# Editing a minibinder against a Kangiella sterol-binding domain protein

A tryptophan, the only one in the target sequence, sits on a helix among aliphatic side chains and arginines. It marks the site considered here on a sterol-binding domain protein from Kangiella. The binder is a 69-residue miniprotein with two helices joined by a loop.

Target sequence, possibly one domain of the protein: MNTAKLINKPTVFIQEIGQQILQPKNLGQLVTTLPKGVNVRLIQWVLNNRLLPQLTGQEFKYLEGRQLAIEIKDARLIVIIGYSSSRLCCYDLLNGTKNQEYRYDATLSIDTLCAIELMQQTVDPDTLFFQRKLSIRGDTELAHHVKNTLDTLPSEVIPNIVRQIMSVYARTLKGS

Starting binder: DDEDDIELLKILEAQMEFIIDELEKILEFLKSQPKSEKIKEMIKFVELLKMFIEQMKHEIQSELEELQQ

Predicted structure:
Amino acid sequence: MNTAKLINKPTVFIQEIGQQILQPKNLGQLVTTLPKGVNVRLIQWVLNNRLLPQLTGQEFKYLEGRQLAIEIKDARLIVIIGYSSSRLCCYDLLNGTKNQEYRYDATLSIDTLCAIELMQQTVDPDTLFFQRKLSIRGDTELAHHVKNTLDTLPSEVIPNIVRQIMSVYARTLKGS
Amino acid sequence: DDEDDIELLKILEAQMEFIIDELEKILEFLKSQPKSEKIKEMIKFVELLKMFIEQMKHEIQSELEELQQ
């Protein structure tokens, strides 16, 4: 017992280092180390090949000509998206704060654990809005459309393997 | 434009392969550690993430084959 505890000192430090790497701000910083042109195109590819085919194709048309910022606050990530030519567009991925380059017609803001709960559908979007854990600011009509989209997304939008990944990740964040 | 798409998909495929290789190295390291509940959960997380990246790579490869025909 006690001898095994002393031998495991490096293991405890390794576990703590692994926990630090997996913190949202560190993963957000890691995601942005790739060149922006590649990161943006990867996000756009994922949106159009994983997300959009699960939908009827009209759920995001209201974004045409508009710029929606999705902010994961604790990860310091801001994704700027739109819609053009029947496809979702990713205009930029920012680490830190908004810049002056974009109009930001609306901004959806959430922390990582709340975003996971929303994707797992273990919490209702209206509950997160009421608790101020999910917020949207900007153009009133656009904000209404975004809220309606969140309320009506079908459960199969998130693939089961992504659900499993997010579930395990949420447990590691909550652990200790 | 098809040539630009092919070039992008090749870059994405190479990045998926690189990420998979790094995840395998991380798995080898984690599996060499004394087992704890935290280590077991980290292994499960990395295994699931590797599976997801492998699926994305296969989808990218399929799209490349379609565009190159």

Nothing here is measured: all structures are predicted, and every effect reflects how the modelled interface scores. Each mutant carries one edit to the running best and is compared with it.

## Helix 2 and the connecting loop

The first mutant, E41→D in the binder's helix 2, is superior to the starting design by the score. The start has no reliable modelled placement on the target, whereas the mutant settles with D41 lying against target R171 and forming a salt bridge to it. Aspartate keeps the negative charge on a shorter side chain, which may hold it in a better position, although there are no earlier contacts to compare. D41 is carried forward.

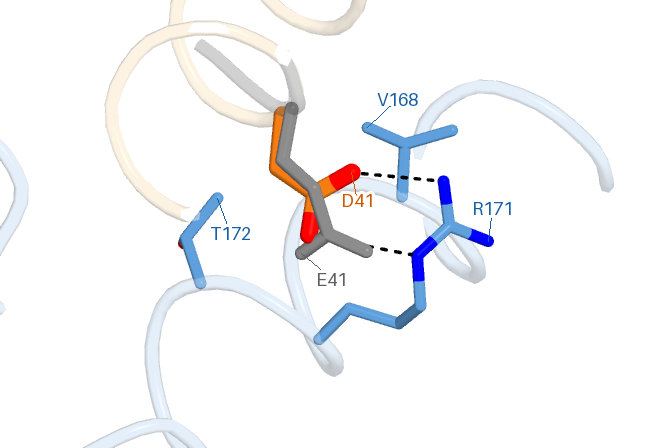
Binder edit E41→D near target V168, R171 and T172, with the old side chain in gray, the new one in orange and target residues in blue. The close-ups each come from a single predicted structure, whose polar contacts are dashed; the text counts only contacts that most of the models share.

L48→V, further along helix 2, is predicted to be strongly deleterious. The leucine rests on target Q164, I165 and V168, and with valine the binder can no longer be placed with confidence. Valine is shorter, branches close to the backbone and is less comfortable in a helix, so it probably cannot cover the same surface. L48 stays.

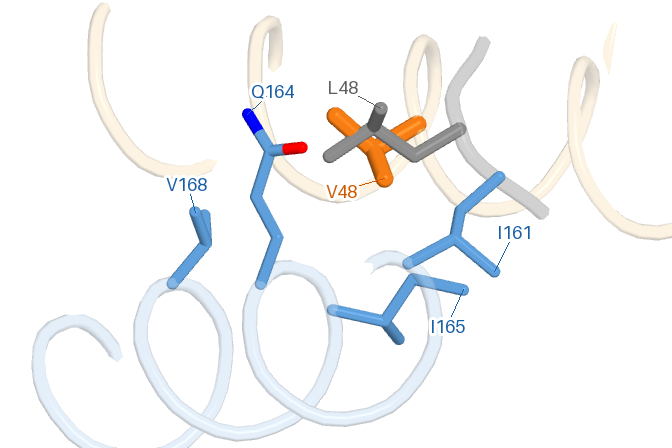
Binder edit L48→V with target I161, Q164, I165 and V168.

In the binder's loop, Q33→K scores above the running best. The glutamine lies against target I14, while the lysine has no persistent partner, and binder L12 also loses contact with target R41. These losses do not explain the gain. K33 joins the running best.

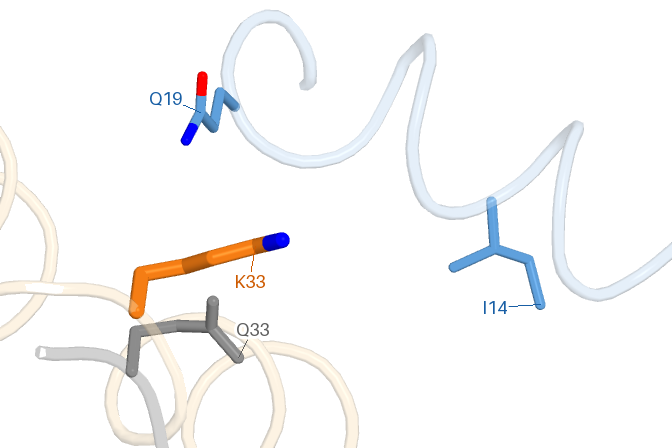
Binder edit Q33→K with target I14 and Q19.

The helix 2 mutant F45→N is far inferior by the score. Binder F45 sits against target L22, I165 and Y169, a hydrophobic group well suited to an aromatic ring. Asparagine is small and polar, and the mutant has no dependable binding position, presumably because that surface is left uncovered. The phenylalanine is retained.

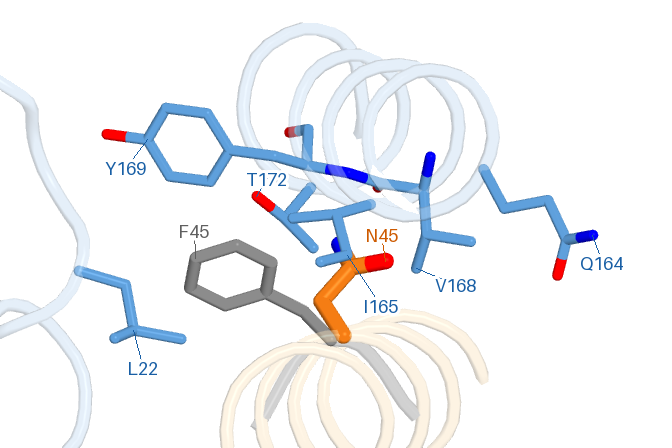
Binder edit F45→N, laid onto the earlier design's pose, with target L22, Q164, I165, V168, Y169 and T172.

One helical turn earlier, M42→F scores below the running best. The methionine contacts target Q19, L22 and T172; the phenylalanine keeps only L22 of these and adds G18.

Other contacts shift too. Binder L12 regains target R41, binder K33 meets target I14, and binder S36 hydrogen-bonds to target Q15. Binder F29 leaves target G18, and binder K44 moves away from the like charge of target R171. Several of these changes look helpful, but their spread suggests that the rigid ring fits only by displacing the binder. The edit is dropped.

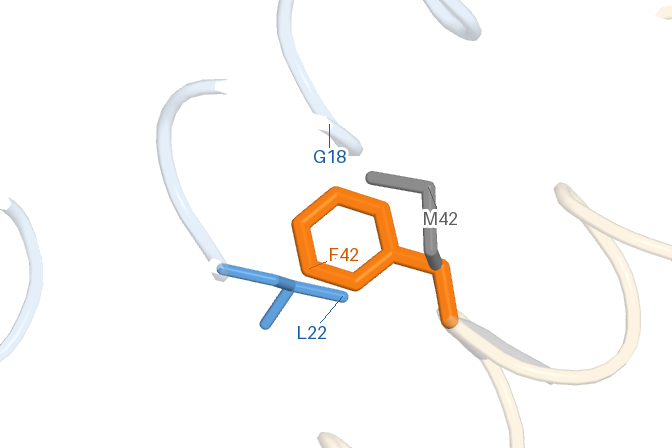
Binder edit M42→F, with the old binder laid onto the new pose, beside target G18 and L22.

## The end of helix 2 and target R50

E59→Y on the binder scores far below the running best. The glutamate forms a salt bridge with target R50, which the tyrosine trades for contact with target W45. Across the interface, binder F29 slides from target I14 and G18 to I17 and I21, and binder K33 touches target I14. Aromatic contact seems a poor substitute for the charge pair, though the shift may also contribute. Tyrosine is not kept.

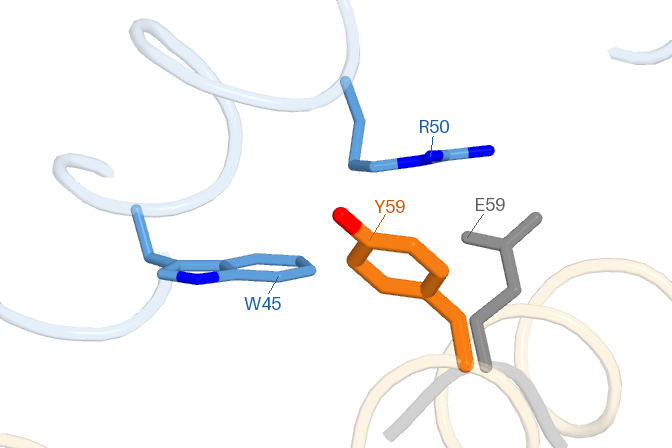
Binder edit E59→Y with target W45 and R50.

At the same position, E59→D is predicted to be beneficial. Both acids form the salt bridge with target R50, so the contacts alone do not separate them. The shorter aspartate has less flexibility to lose on pairing, which may help. Together, the variants suggest that this position needs a negative charge. D59 is carried forward.

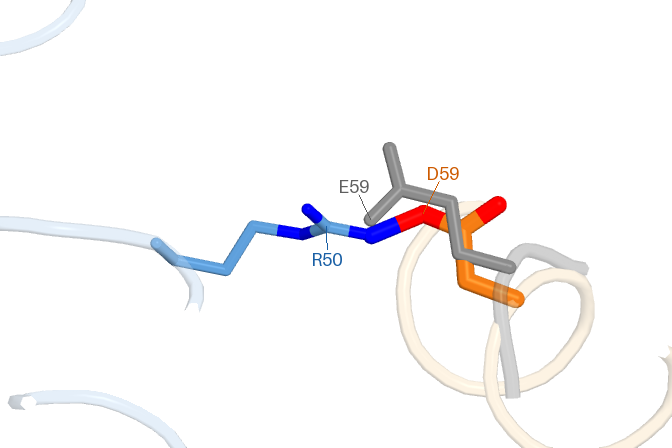
Binder edit E59→D with target R50.

## The face opposite target Q19 and L22

F45→N, now made on a binder carrying D41, K33 and D59, is again predicted to be strongly deleterious. Here the phenylalanine reaches target L27 as well as L22, I165 and Y169, and asparagine once more leaves the binder's placement uncertain. The edits gained in between do not make up for the missing ring, so F45 stays.

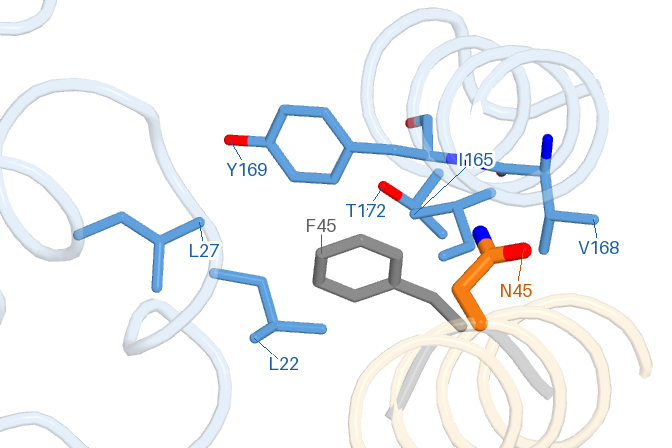
Binder edit F45→N, laid onto the earlier design's pose, with target L22, L27, I165, V168, Y169 and T172.

Near the start of the binder's helix 2, I39→R is inferior by the score. Neither side chain holds a consistent contact with the target, so direct interactions do not account for the loss. Isoleucine remains.

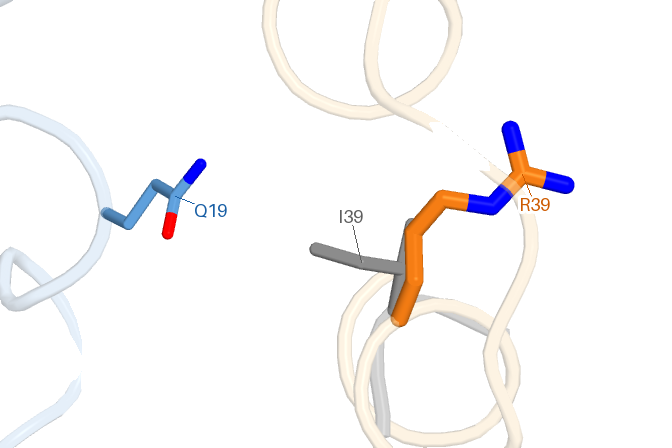
Binder edit I39→R with target Q19.

The binder mutant F45→Y scores far below the running best. Tyrosine adds only a hydroxyl, yet the fit against target L22, L27, I165 and Y169 gives way to a complex with no reliable arrangement. The hydroxyl may lack room or a hydrogen-bonding partner. Read alongside asparagine, this suggests that an aromatic ring is not enough and that the pocket disfavors polar groups. F45 is kept.

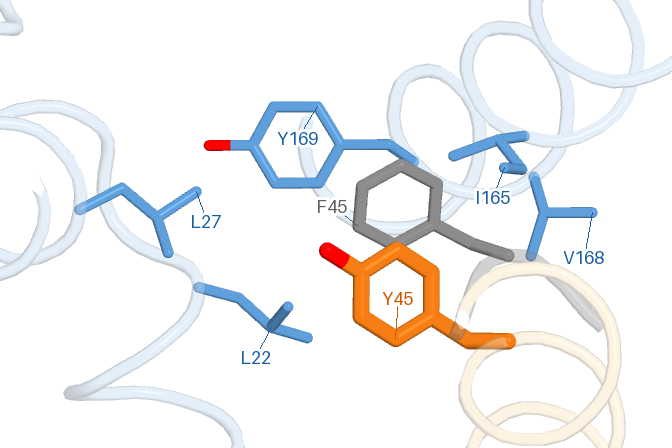
Binder edit F45→Y with target L22, L27, I165, V168 and Y169.

M42→Q in helix 2 is superior by the score. Glutamine touches the same target residues as methionine does in this design, L22 and T172, so no new contact explains the gain. It is similarly slender and flexible, unlike phenylalanine, and its amide may better suit the partly polar surroundings. Q42 enters the running best.

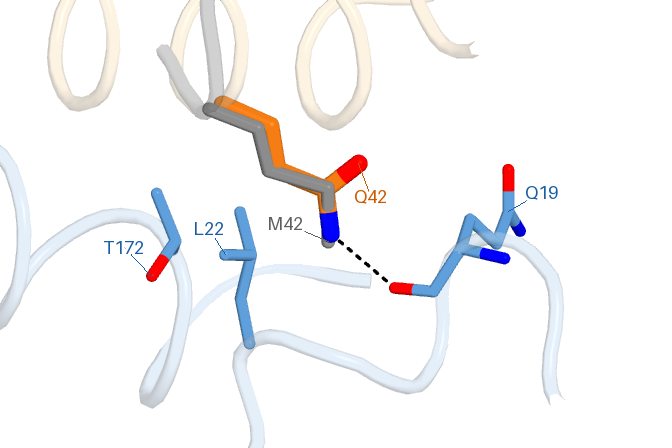
Binder edit M42→Q with target Q19, L22 and T172.

## Helix 1

K25→P in the binder's first helix is predicted to be neutral. Neither residue engages the target in a lasting way. Proline usually disrupts a helix, so this result is weak evidence that the real fold would tolerate it. The running best keeps K25.

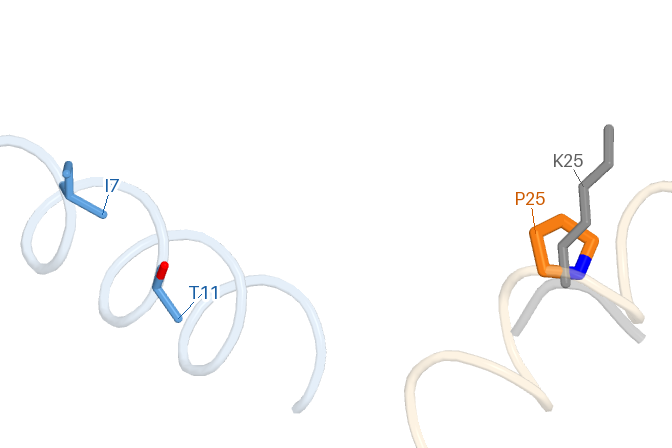
Binder edit K25→P with target I7 and T11.

Earlier in that helix, L12→E scores below the running best. The leucine lies against target L42 and W45, and the glutamate exchanges both for a salt bridge with target R41. Binder I60 also loses target W45, while binder M56 gains target L42. The new charge pair apparently fails to repay the loss of hydrophobic cover around the tryptophan. L12 is retained.

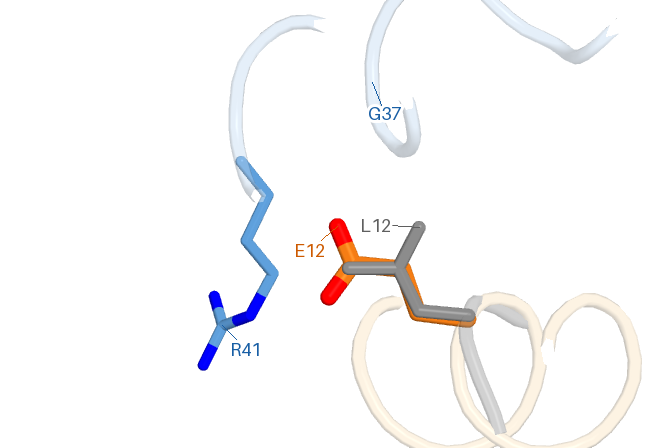
Binder edit L12→E, with the old binder laid onto the new pose, beside target G37 and R41.

The binder edit E22→I is predicted to be beneficial. The glutamate has no regular target partner, whereas isoleucine grazes target I14, L30 and L34, and binder L12 picks up target R41. The isoleucine's contacts are faint, so removing a charge from beside a hydrophobic patch may matter as much as the added packing. I22 is carried forward.

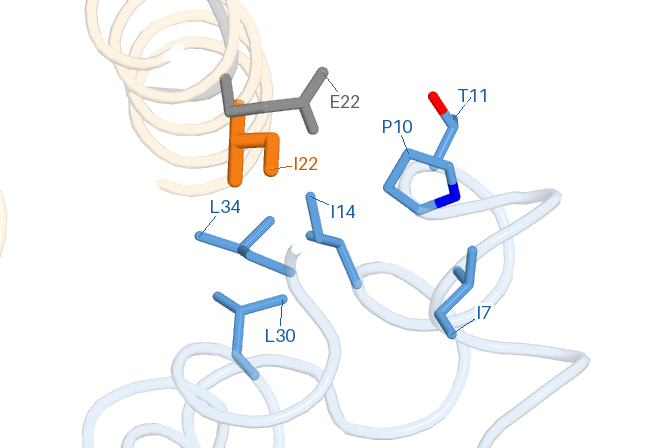
Binder edit E22→I with target I7, P10, T11, I14, L30 and L34.

F29→G, near the end of helix 1, scores about level with the running best. The ring covers target I14, G18 and Q19, while glycine only brushes target Q15. Its neighbors appear to compensate: binder K25 meets target T11, binder E28 hydrogen-bonds to target Q15, and binder L30 reaches target Q19. A well-packed residue can thus be dispensable in the model. With no gain from the edit, F29 stays.

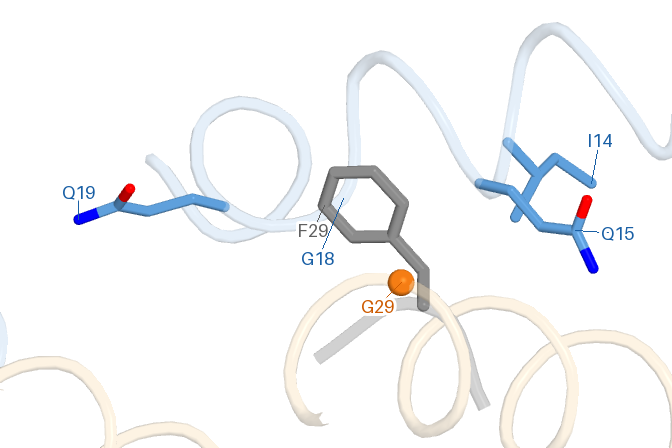
Binder edit F29→G with target I14, Q15, G18 and Q19.

## Around target W45 and R171

In helix 2, M56→L leaves the score essentially unchanged. Methionine rests on target W45, whereas leucine makes light contact with target W45, V46 and R50, and binder I22 gains target P10. Either hydrophobic side chain seems adequate here, and the running best keeps M56.

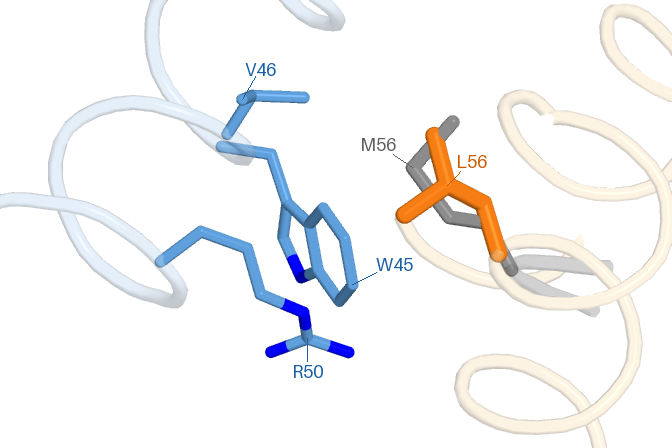
Binder edit M56→L with target W45, V46 and R50.

The charge reversal K44→E on the same helix is predicted to be neutral. Both side chains lie against target V168, and glutamate adds a salt bridge to target R171. Binder D41 already pairs with that arginine, which may be why another acid adds little. K44 remains.

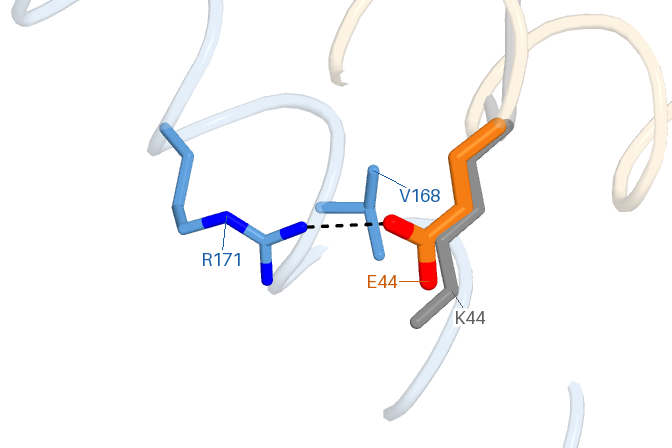
Binder edit K44→E with target V168 and R171.

Back on helix 1, L12→I is neither superior nor inferior by the score. Leucine contacts target R41, L42 and W45; isoleucine keeps only W45, while binder I22 gains target P10. Set beside the glutamate mutant, this suggests that nonpolar contact with the tryptophan matters more than exact shape. The edit is not adopted.

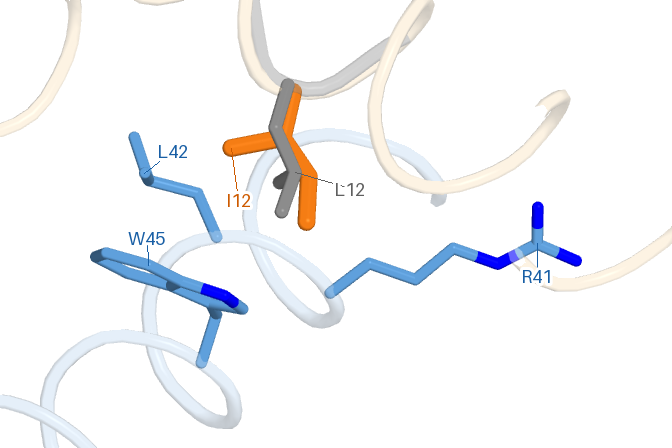
Binder edit L12→I with target R41, L42 and W45.

## The assembled interface

The best design overall combines E22→I, Q33→K, E41→D, M42→Q and E59→D. It scores far above the start and has a confidently predicted interface, although whether it really binds is unknown.

Final binder: DDEDDIELLKILEAQMEFIIDILEKILEFLKSKPKSEKIKDQIKFVELLKMFIEQMKHDIQSELEELQQ

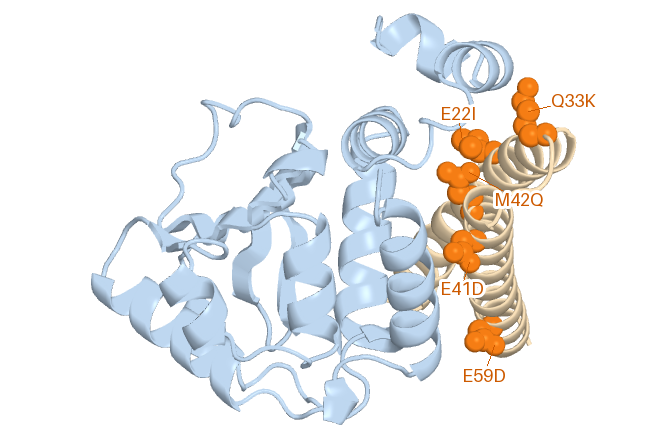
The final complex, with the target in pale blue, the binder in pale orange and side chains that differ from the start as orange spheres.

The predictions favor a hydrophobic center on the binder's helix 2. It needs phenylalanine at position 45, against target L22, I165 and Y169, and the reach of leucine at 48, against target Q164 and I165. Binder F52, which is not varied, extends this surface over target I161, V162 and I165.

Target W45 is best served by nonpolar cover, which binder L12, M16, M56 and I60 supply, with some latitude in shape at 12 and 56. Binder position 22 favors isoleucine over an acid. Position 42 favors glutamine, which in the final model also hydrogen-bonds to the backbone of target Q19. On either side of the center, the predictions prefer short acids: binder D41 for target R171 and binder D59 for target R50. They also favor binder K33 over glutamine and I39 over arginine, for reasons the contacts leave open.

The binder edits to avoid, on these predictions, are a polar group at 45, a shorter branched side chain at 48, a bulky ring at 42 and loss of the acid at 59. An extra salt bridge is no assured gain: it is neutral at 44 and deleterious at 12, where it replaces hydrophobic contact with the target's tryptophan.